Antibody variants against a DUF3303 domain-containing protein

The target is a DUF3303 domain-containing protein, with this sequence: MPYLLVNIYFPPHKGQEIGKKTLEVFQKFPEDPSIAKRVLQGAVMRTKNGILSMSVSEIPEGKLEEAIDRTNELLDAFSEIEGVNAEVLTVATLVEAMEMIGLKMPS

Its site is an acidic helix, flanked by a partly hydrophobic strand and the end of another helix. The binder is an antibody Fv, which starts as: VH: QVQLVQSGAEVKKPGASVKVSCKASGYTNDTARDHWVRQAPGQGLEWMGRIFLVDGTAKYAPRLQDRVTMTRDTSTSTVYMELSSLRSEDTAVYYCARSQFFYNLEYWGQGTTVTVSS VL: DVVMTQSPLSLPVTLGQPASISCKSSQSLVNSNGHNTLHWFQQRPGQSPRRLIYKASNRDSGVPDRFSGSGSGTDFTLKISRVEAEDVGVYYCMQSLELPLTFGQGTRLEIK

The two are predicted to dock like this:
Amino acid sequence: MPYLLVNIYFPPHKGQEIGKKTLEVFQKFPEDPSIAKRVLQGAVMRTKNGILSMSVSEIPEGKLEEAIDRTNELLDAFSEIEGVNAEVLTVATLVEAMEMIGLKMPS
Amino acid sequence: QVQLVQSGAEVKKPGASVKVSCKASGYTNDTARDHWVRQAPGQGLEWMGRIFLVDGTAKYAPRLQDRVTMTRDTSTSTVYMELSSLRSEDTAVYYCARSQFFYNLEYWGQGTTVTVSS
Amino acid sequence: DVVMTQSPLSLPVTLGQPASISCKSSQSLVNSNGHNTLHWFQQRPGQSPRRLIYKASNRDSGVPDRFSGSGSGTDFTLKISRVEAEDVGVYYCMQSLELPLTFGQGTRLEIK
């Protein structure tokens, strides 16, 4: 069961505009756990690339392409704000990462 | 920045197959989609299909669906397009292109010339 | 399939003069966010296509401001306010609302 990491970077002076867009987006794209179950929503920190808003979702088996497509549609809504950049990444759990190198986590 | 580097020119006879590669460098992003677009001499652009890098699933243009196969090798950041049962009208420059969001075709390879002649 | 129709197909222009290229789609290209999923590409002689404009009106990085895109729904326009010698090439519109991705026929821009 993969995890999807969504990072949104924006200039600090765009914070109000990002906040208002976020409210619109949540209304248009409410959480649908059958596609993506929210784990972490909008944890923020300052970075060298501006403010980072980080979100993590758990994706049900067989739903990854659908989840990424829905995420891209959501991120498209932010694209009208100057200076916004985003990335969408798959993230392995520790268990999954250990299995990739031929190791098993203890039972 | 992403760079897409394609394999070299090919000359083929009718009925053969061709397999063109496209190697990405400058980042690793498995949520992107790689597309293939071809251009016959003096003609416009024709979308052939795309491969979703996350799981290797592909969608093809209906006119080519019976003859085209797209695959990827995540360990080398390389995608492949194979076109079978080649005809003279398949003579074209074949481009790979990448979309990080949707189907915007943000990055393009340098093109691979495929010539099909008797 | 969404049909994309460009006009003109051949566009000779005097250096320093404006140029305008029309692109029409067989259906609306507006997505669920109200954005036009229409993009413009430039192909200089002997080169790969390069995206100039995305979502109808947004210039890509490094694209000169003499290029502008406008339009909505089914009717779109690419304008070059002052054509320069380096603008010679073929211009394509493309829709990305649905698969298959489809391009206009291309507009060949030449200097008179």

H: and L: mark the antibody's heavy and light chains, each numbered sequentially, and unprefixed residues are the target's. The helix presents Glu65, Asp69, Glu73, Asp76 and Glu80. The heavy chain reaches across it to the strand at Ala86 to Thr90, while the light chain sits between Asp76 and Lys28. All structures and binding changes here are computed, not measured.

1. Swap in L:Asn33Leu and the predicted binding ends up weaker. In CDR-L1, the asparagine hydrogen bonds to Lys28, Asp76 and the Glu73 backbone and rests on Ala77. A leucine side chain cannot make those bonds and may fit poorly, but the mutant has no reliable pose to inspect. The start remains the running best.

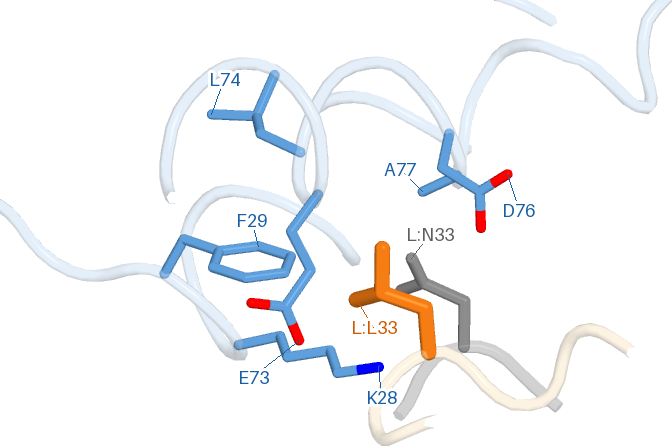
L:Asn33Leu laid onto the earlier pose, old side chain gray and new orange, with target residues including Lys28, Glu73 and Asp76 in blue. In every panel, a dashed line is a polar contact in that particular model; the text follows the consensus of the predictions, so the two can differ.

2. Mutant H:Asp30Lys/H:Phe102Met, modelled against the target, shows a loss in affinity. H:Asp30 hydrogen bonds to Thr90, and H:Phe102 lies against Asn72 and Asp76. Reversing the charge or losing the ring could be responsible, but the new contacts are too uncertain to say. Neither edit is kept.

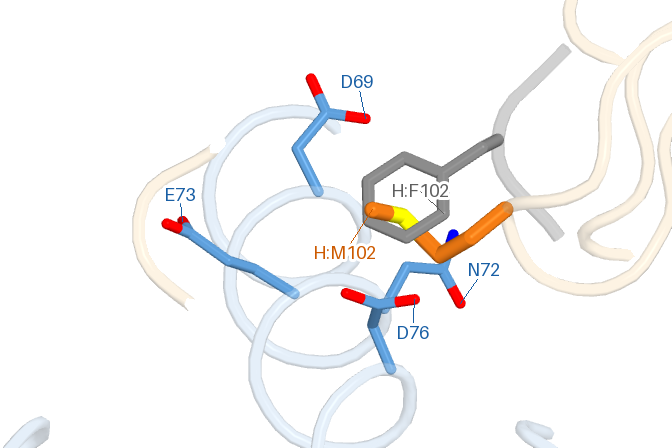
H:Phe102Met beside target Asn72, Glu73 and Asp76.

3. For H:Val54Trp, the predicted binding verdict is unfavorable. This CDR-H2 valine sits against Leu64 and Thr90, where helix meets strand. An indole may be too bulky there, though the mutant cannot be placed with confidence. Valine stays.

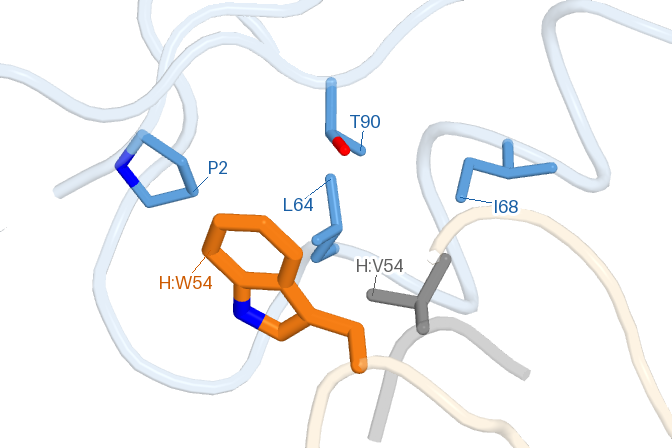
H:Val54Trp with target Leu64, Ile68 and Thr90.

4. Introduced into the running best, H:Val54Leu/H:Phe101Ala/L:His35Lys produces a predicted loss in binding. The edits enlarge the side chain beside Leu64, remove a ring from Leu75, Ala86 and Val88, and replace a histidine bonded to Asp76. Lost hydrophobic packing is a plausible cost, but with no dependable pose and three changes at once, that is conjecture. All are dropped.

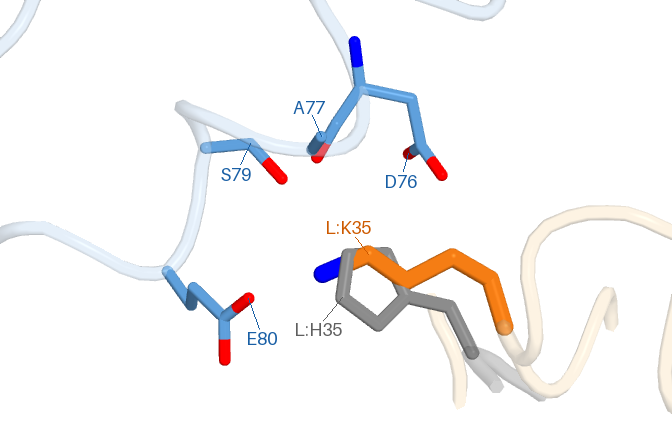
L:His35Lys laid onto the earlier pose, near target Asp76, Ser79 and Glu80.

5. Swap in H:Val54Ala/H:Phe102Ile and the antibody is expected to bind much like the running best. Alanine leaves Thr90 and only grazes Leu64, which H:Phe52 now contacts. Isoleucine keeps the packing on Asn72 and Asp76 and adds Leu75. Gains and losses may cancel, and the pair is not carried forward.

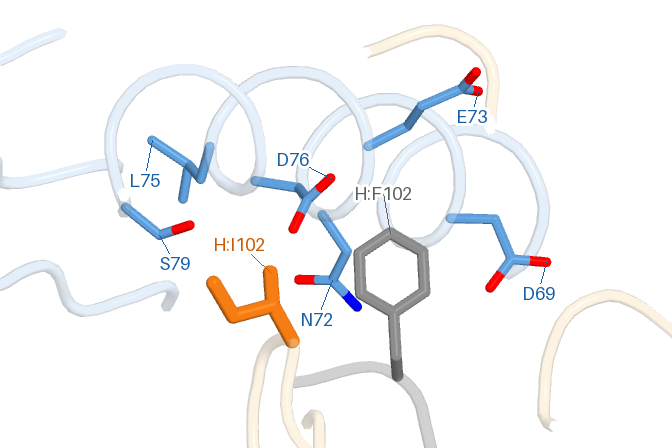
H:Phe102Ile against target Asn72, Leu75 and Asp76.

6. Mutant H:Lys59Arg/H:Phe101Leu shows a computed gain in affinity. The CDR-H2 lysine has no steady partner, whereas arginine forms a salt bridge with Glu65. In CDR-H3, leucine retains Ala86 and Val88 but gives up Leu75. The extra ion pair is an attractive explanation, although the edits are not separated. This becomes the running best.

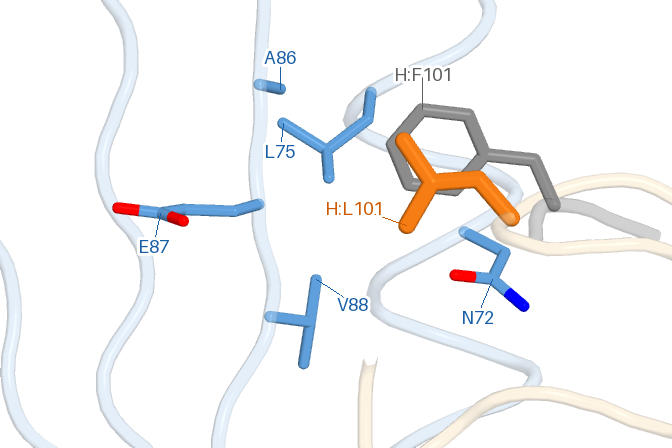
H:Phe101Leu with target Leu75, Ala86 and Val88.

7. Looking at H:Asn29Ser/H:Phe52Leu/L:Ser32Arg, the predicted effect on binding is favorable. H:Ser29 preserves a hydrogen bond to the Val88 backbone, and H:Leu52 still covers Glu65 and Ile68. Where L:Ser32 hydrogen bonds to Lys28 and Glu73, arginine adds a Glu73 salt bridge and packing against Phe29, despite approaching the like-charged Arg70. Elsewhere, H:Asp55 meets Leu64 and H:Tyr103 bonds to Asp69, while L:Asn33 releases Lys28. No single edit can take the credit, and all three go forward.

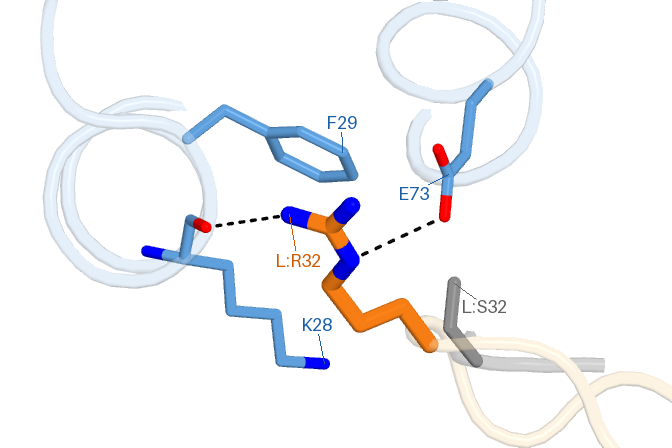
L:Ser32Arg beside target Lys28, Phe29 and Glu73.

8. Introduced into the running best, H:Arg33Tyr/H:Asp55Leu/H:Arg59Lys produces essentially no net change in modelled binding. Tyrosine trades a salt bridge with Asp69 for hydrogen bonds to Glu65 and Asp69, plus packing on Glu65. H:Leu55 touches Leu64 as the aspartate does, and H:Lys59 maintains the Glu65 salt bridge. Similar partners stay engaged, which may explain the tie. The set is not kept.

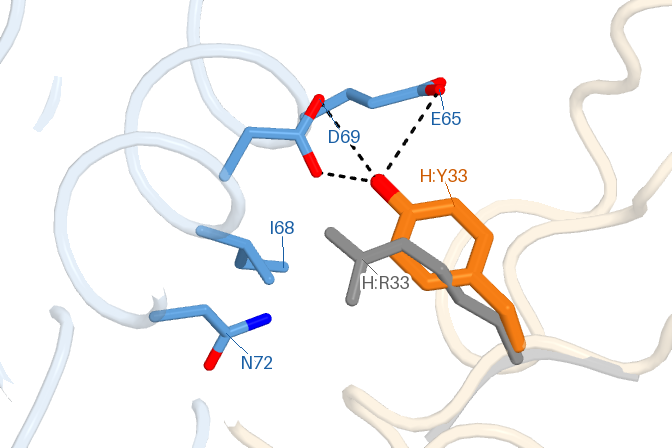
H:Arg33Tyr with target Glu65, Ile68 and Asp69.

9. Swap in H:Asp30Glu/L:Arg32Ser and predicted binding ends up about the same. The aspartate only brushes the strand in the running best, and the longer glutamate hydrogen bonds to Thr90. Serine loses the Phe29 packing and Glu73 salt bridge but still hydrogen bonds to Glu73. The edits may offset each other, or both may matter little. The running best stands.

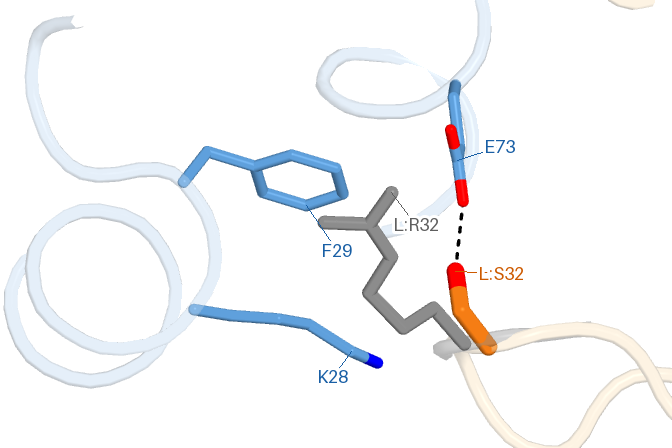
L:Arg32Ser near target Lys28, Phe29 and Glu73.

10. Mutant L:Asn33Val, modelled against the target, shows a gain in affinity. Hydrogen bonds to Asp76 and the Glu73 backbone give way to packing on Phe29, Asp76 and Ala77. L:Arg32 gains a backbone hydrogen bond to Glu73, although H:Arg33 and H:Tyr103 lose their bonds to Asp69. Since leucine fares worse in mutant 1, I infer that this spot suits a compact nonpolar group, though the backgrounds differ too. Valine is carried forward.

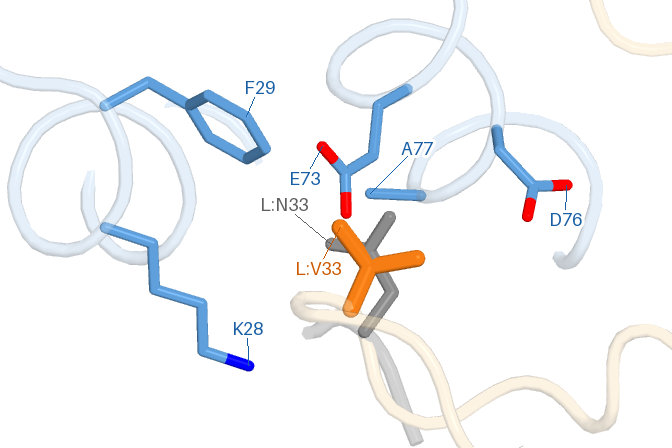
L:Asn33Val among target Phe29, Asp76 and Ala77.

11. For H:Arg33Phe/H:Arg59Lys/L:Val33Asn, the computed binding verdict is neutral. H:Arg33 by now only skims Asn72, whereas phenylalanine lies on Glu65 and Ile68. Lysine holds the Glu65 salt bridge, and asparagine recovers its bonds to Glu73 and Asp76. Undoing the valine should cost something, so the ring may be compensating. None of these is retained.

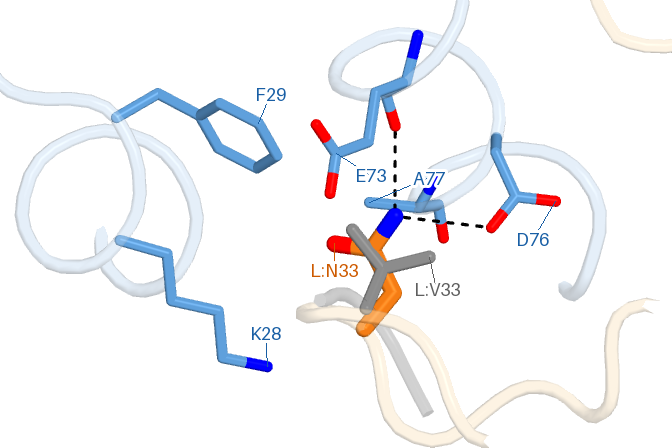
L:Val33Asn with target Phe29, Glu73 and Asp76.

12. Introduced into the running best, H:Ser29Asn leaves predicted binding about level. The CDR-H1 serine makes only glancing contact with Val88 here, and asparagine is similarly loose against Glu87, Val88 and Leu89. The position seems indifferent between these small polar residues, and serine stays.

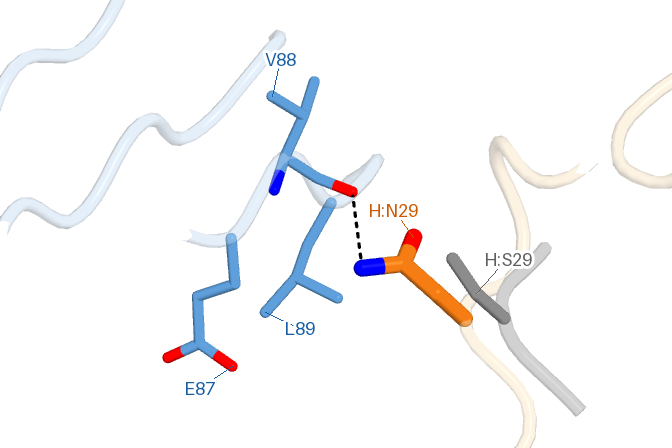
H:Ser29Asn alongside target Glu87, Val88 and Leu89.

13. Swap in H:Arg33Tyr alone and the antibody ends up a stronger binder in the prediction. In place of an arginine that scarcely reaches Asn72, tyrosine leans on Glu65 and hydrogen bonds to Asp69. H:Ser29 also regains its bond to the Val88 backbone. In mutant 8 the same edit has companions and displaces a working salt bridge, which may be why it shows no benefit there. This is the new running best.

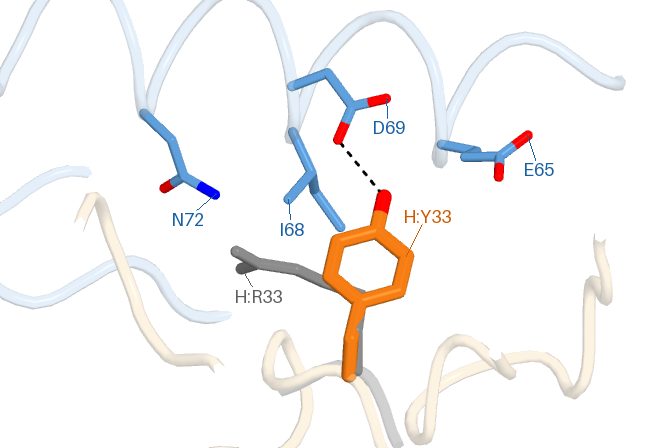
H:Arg33Tyr beside target Glu65, Asp69 and Asn72.

14. Mutant H:Leu52Phe/H:Leu101Asn/L:Val33Asn shows a large loss in computed affinity. Phenylalanine keeps Glu65 and Ile68 and adds Leu64. H:Asn101 retains the backbone hydrogen bond to Asn72 but loses Ala86, and L:Asn33 restores polar contacts with Glu73 and Asp76. H:Tyr33 also shifts its hydrogen bonding from Asp69 to Glu65. Making two nonpolar contacts polar probably hurts, though the cost cannot be apportioned. The edits are discarded.

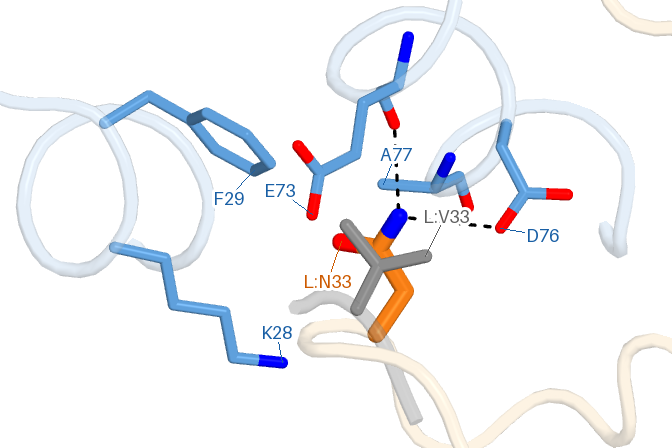
L:Val33Asn near target Phe29, Glu73, Asp76 and Ala77.

15. Looking at L:His35Asp, the predicted verdict is strongly unfavorable. Histidine packs against and hydrogen bonds to both Asp76 and Glu80. Aspartate loses these contacts and puts a negative charge near Glu80, so repulsion likely compounds the loss. Histidine stays.

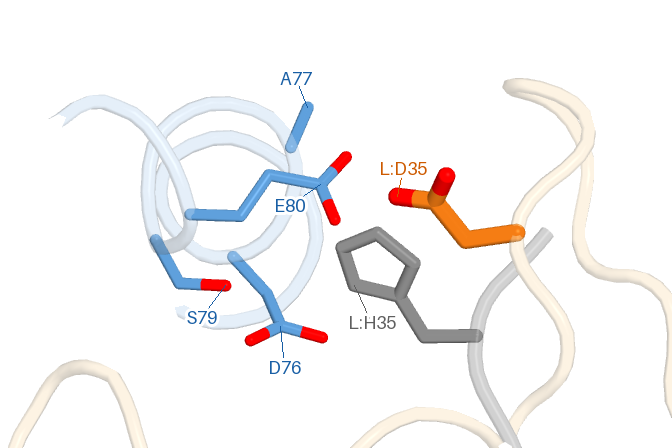
L:His35Asp with target Asp76, Ser79 and Glu80.

The overall best is mutant 13, predicted to bind far better than the start and with a confidently modelled interface. It carries H:Asn29Ser/H:Arg33Tyr/H:Phe52Leu/H:Lys59Arg/H:Phe101Leu/L:Ser32Arg/L:Asn33Val, and its sequence is: VH: QVQLVQSGAEVKKPGASVKVSCKASGYTSDTAYDHWVRQAPGQGLEWMGRILLVDGTARYAPRLQDRVTMTRDTSTSTVYMELSSLRSEDTAVYYCARSQLFYNLEYWGQGTTVTVSS VL: DVVMTQSPLSLPVTLGQPASISCKSSQSLVNRVGHNTLHWFQQRPGQSPRRLIYKASNRDSGVPDRFSGSGSGTDFTLKISRVEAEDVGVYYCMQSLELPLTFGQGTRLEIK

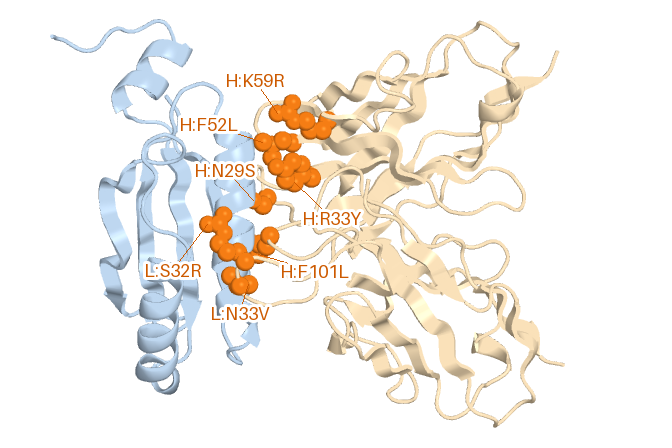
The final complex, target pale blue and binder pale orange, with side chains that differ from the start as orange spheres.

The predictions favor a binder that lines the acidic helix with cations and hydrogen bond donors. H:Arg50 and H:Arg59 meet Glu65, L:Arg32 meets Glu73, and L:Asn31, L:His35 and L:Lys55 surround Asp76. Charge seems useful only where it reaches a partner: at H:33, a tyrosine that packs and hydrogen bonds is preferred to an idle arginine.

Around these polar contacts, they favor nonpolar side chains of fitting size. The clearest case is valine at L:33, against Phe29 and Ala77. With less direct support, H:Val54 suits Leu64 and Thr90, H:Leu101 suits Ala86, and H:Phe102 suits the helix around Leu75, while H:Thr31 holds the strand backbone.

Above all, the predictions argue against an acid at L:35, and also against tryptophan at H:54 and leucine at L:33. Lysine at H:30 and a tiny or polar residue at H:101 are suspect too, though they appear only in combination with other edits.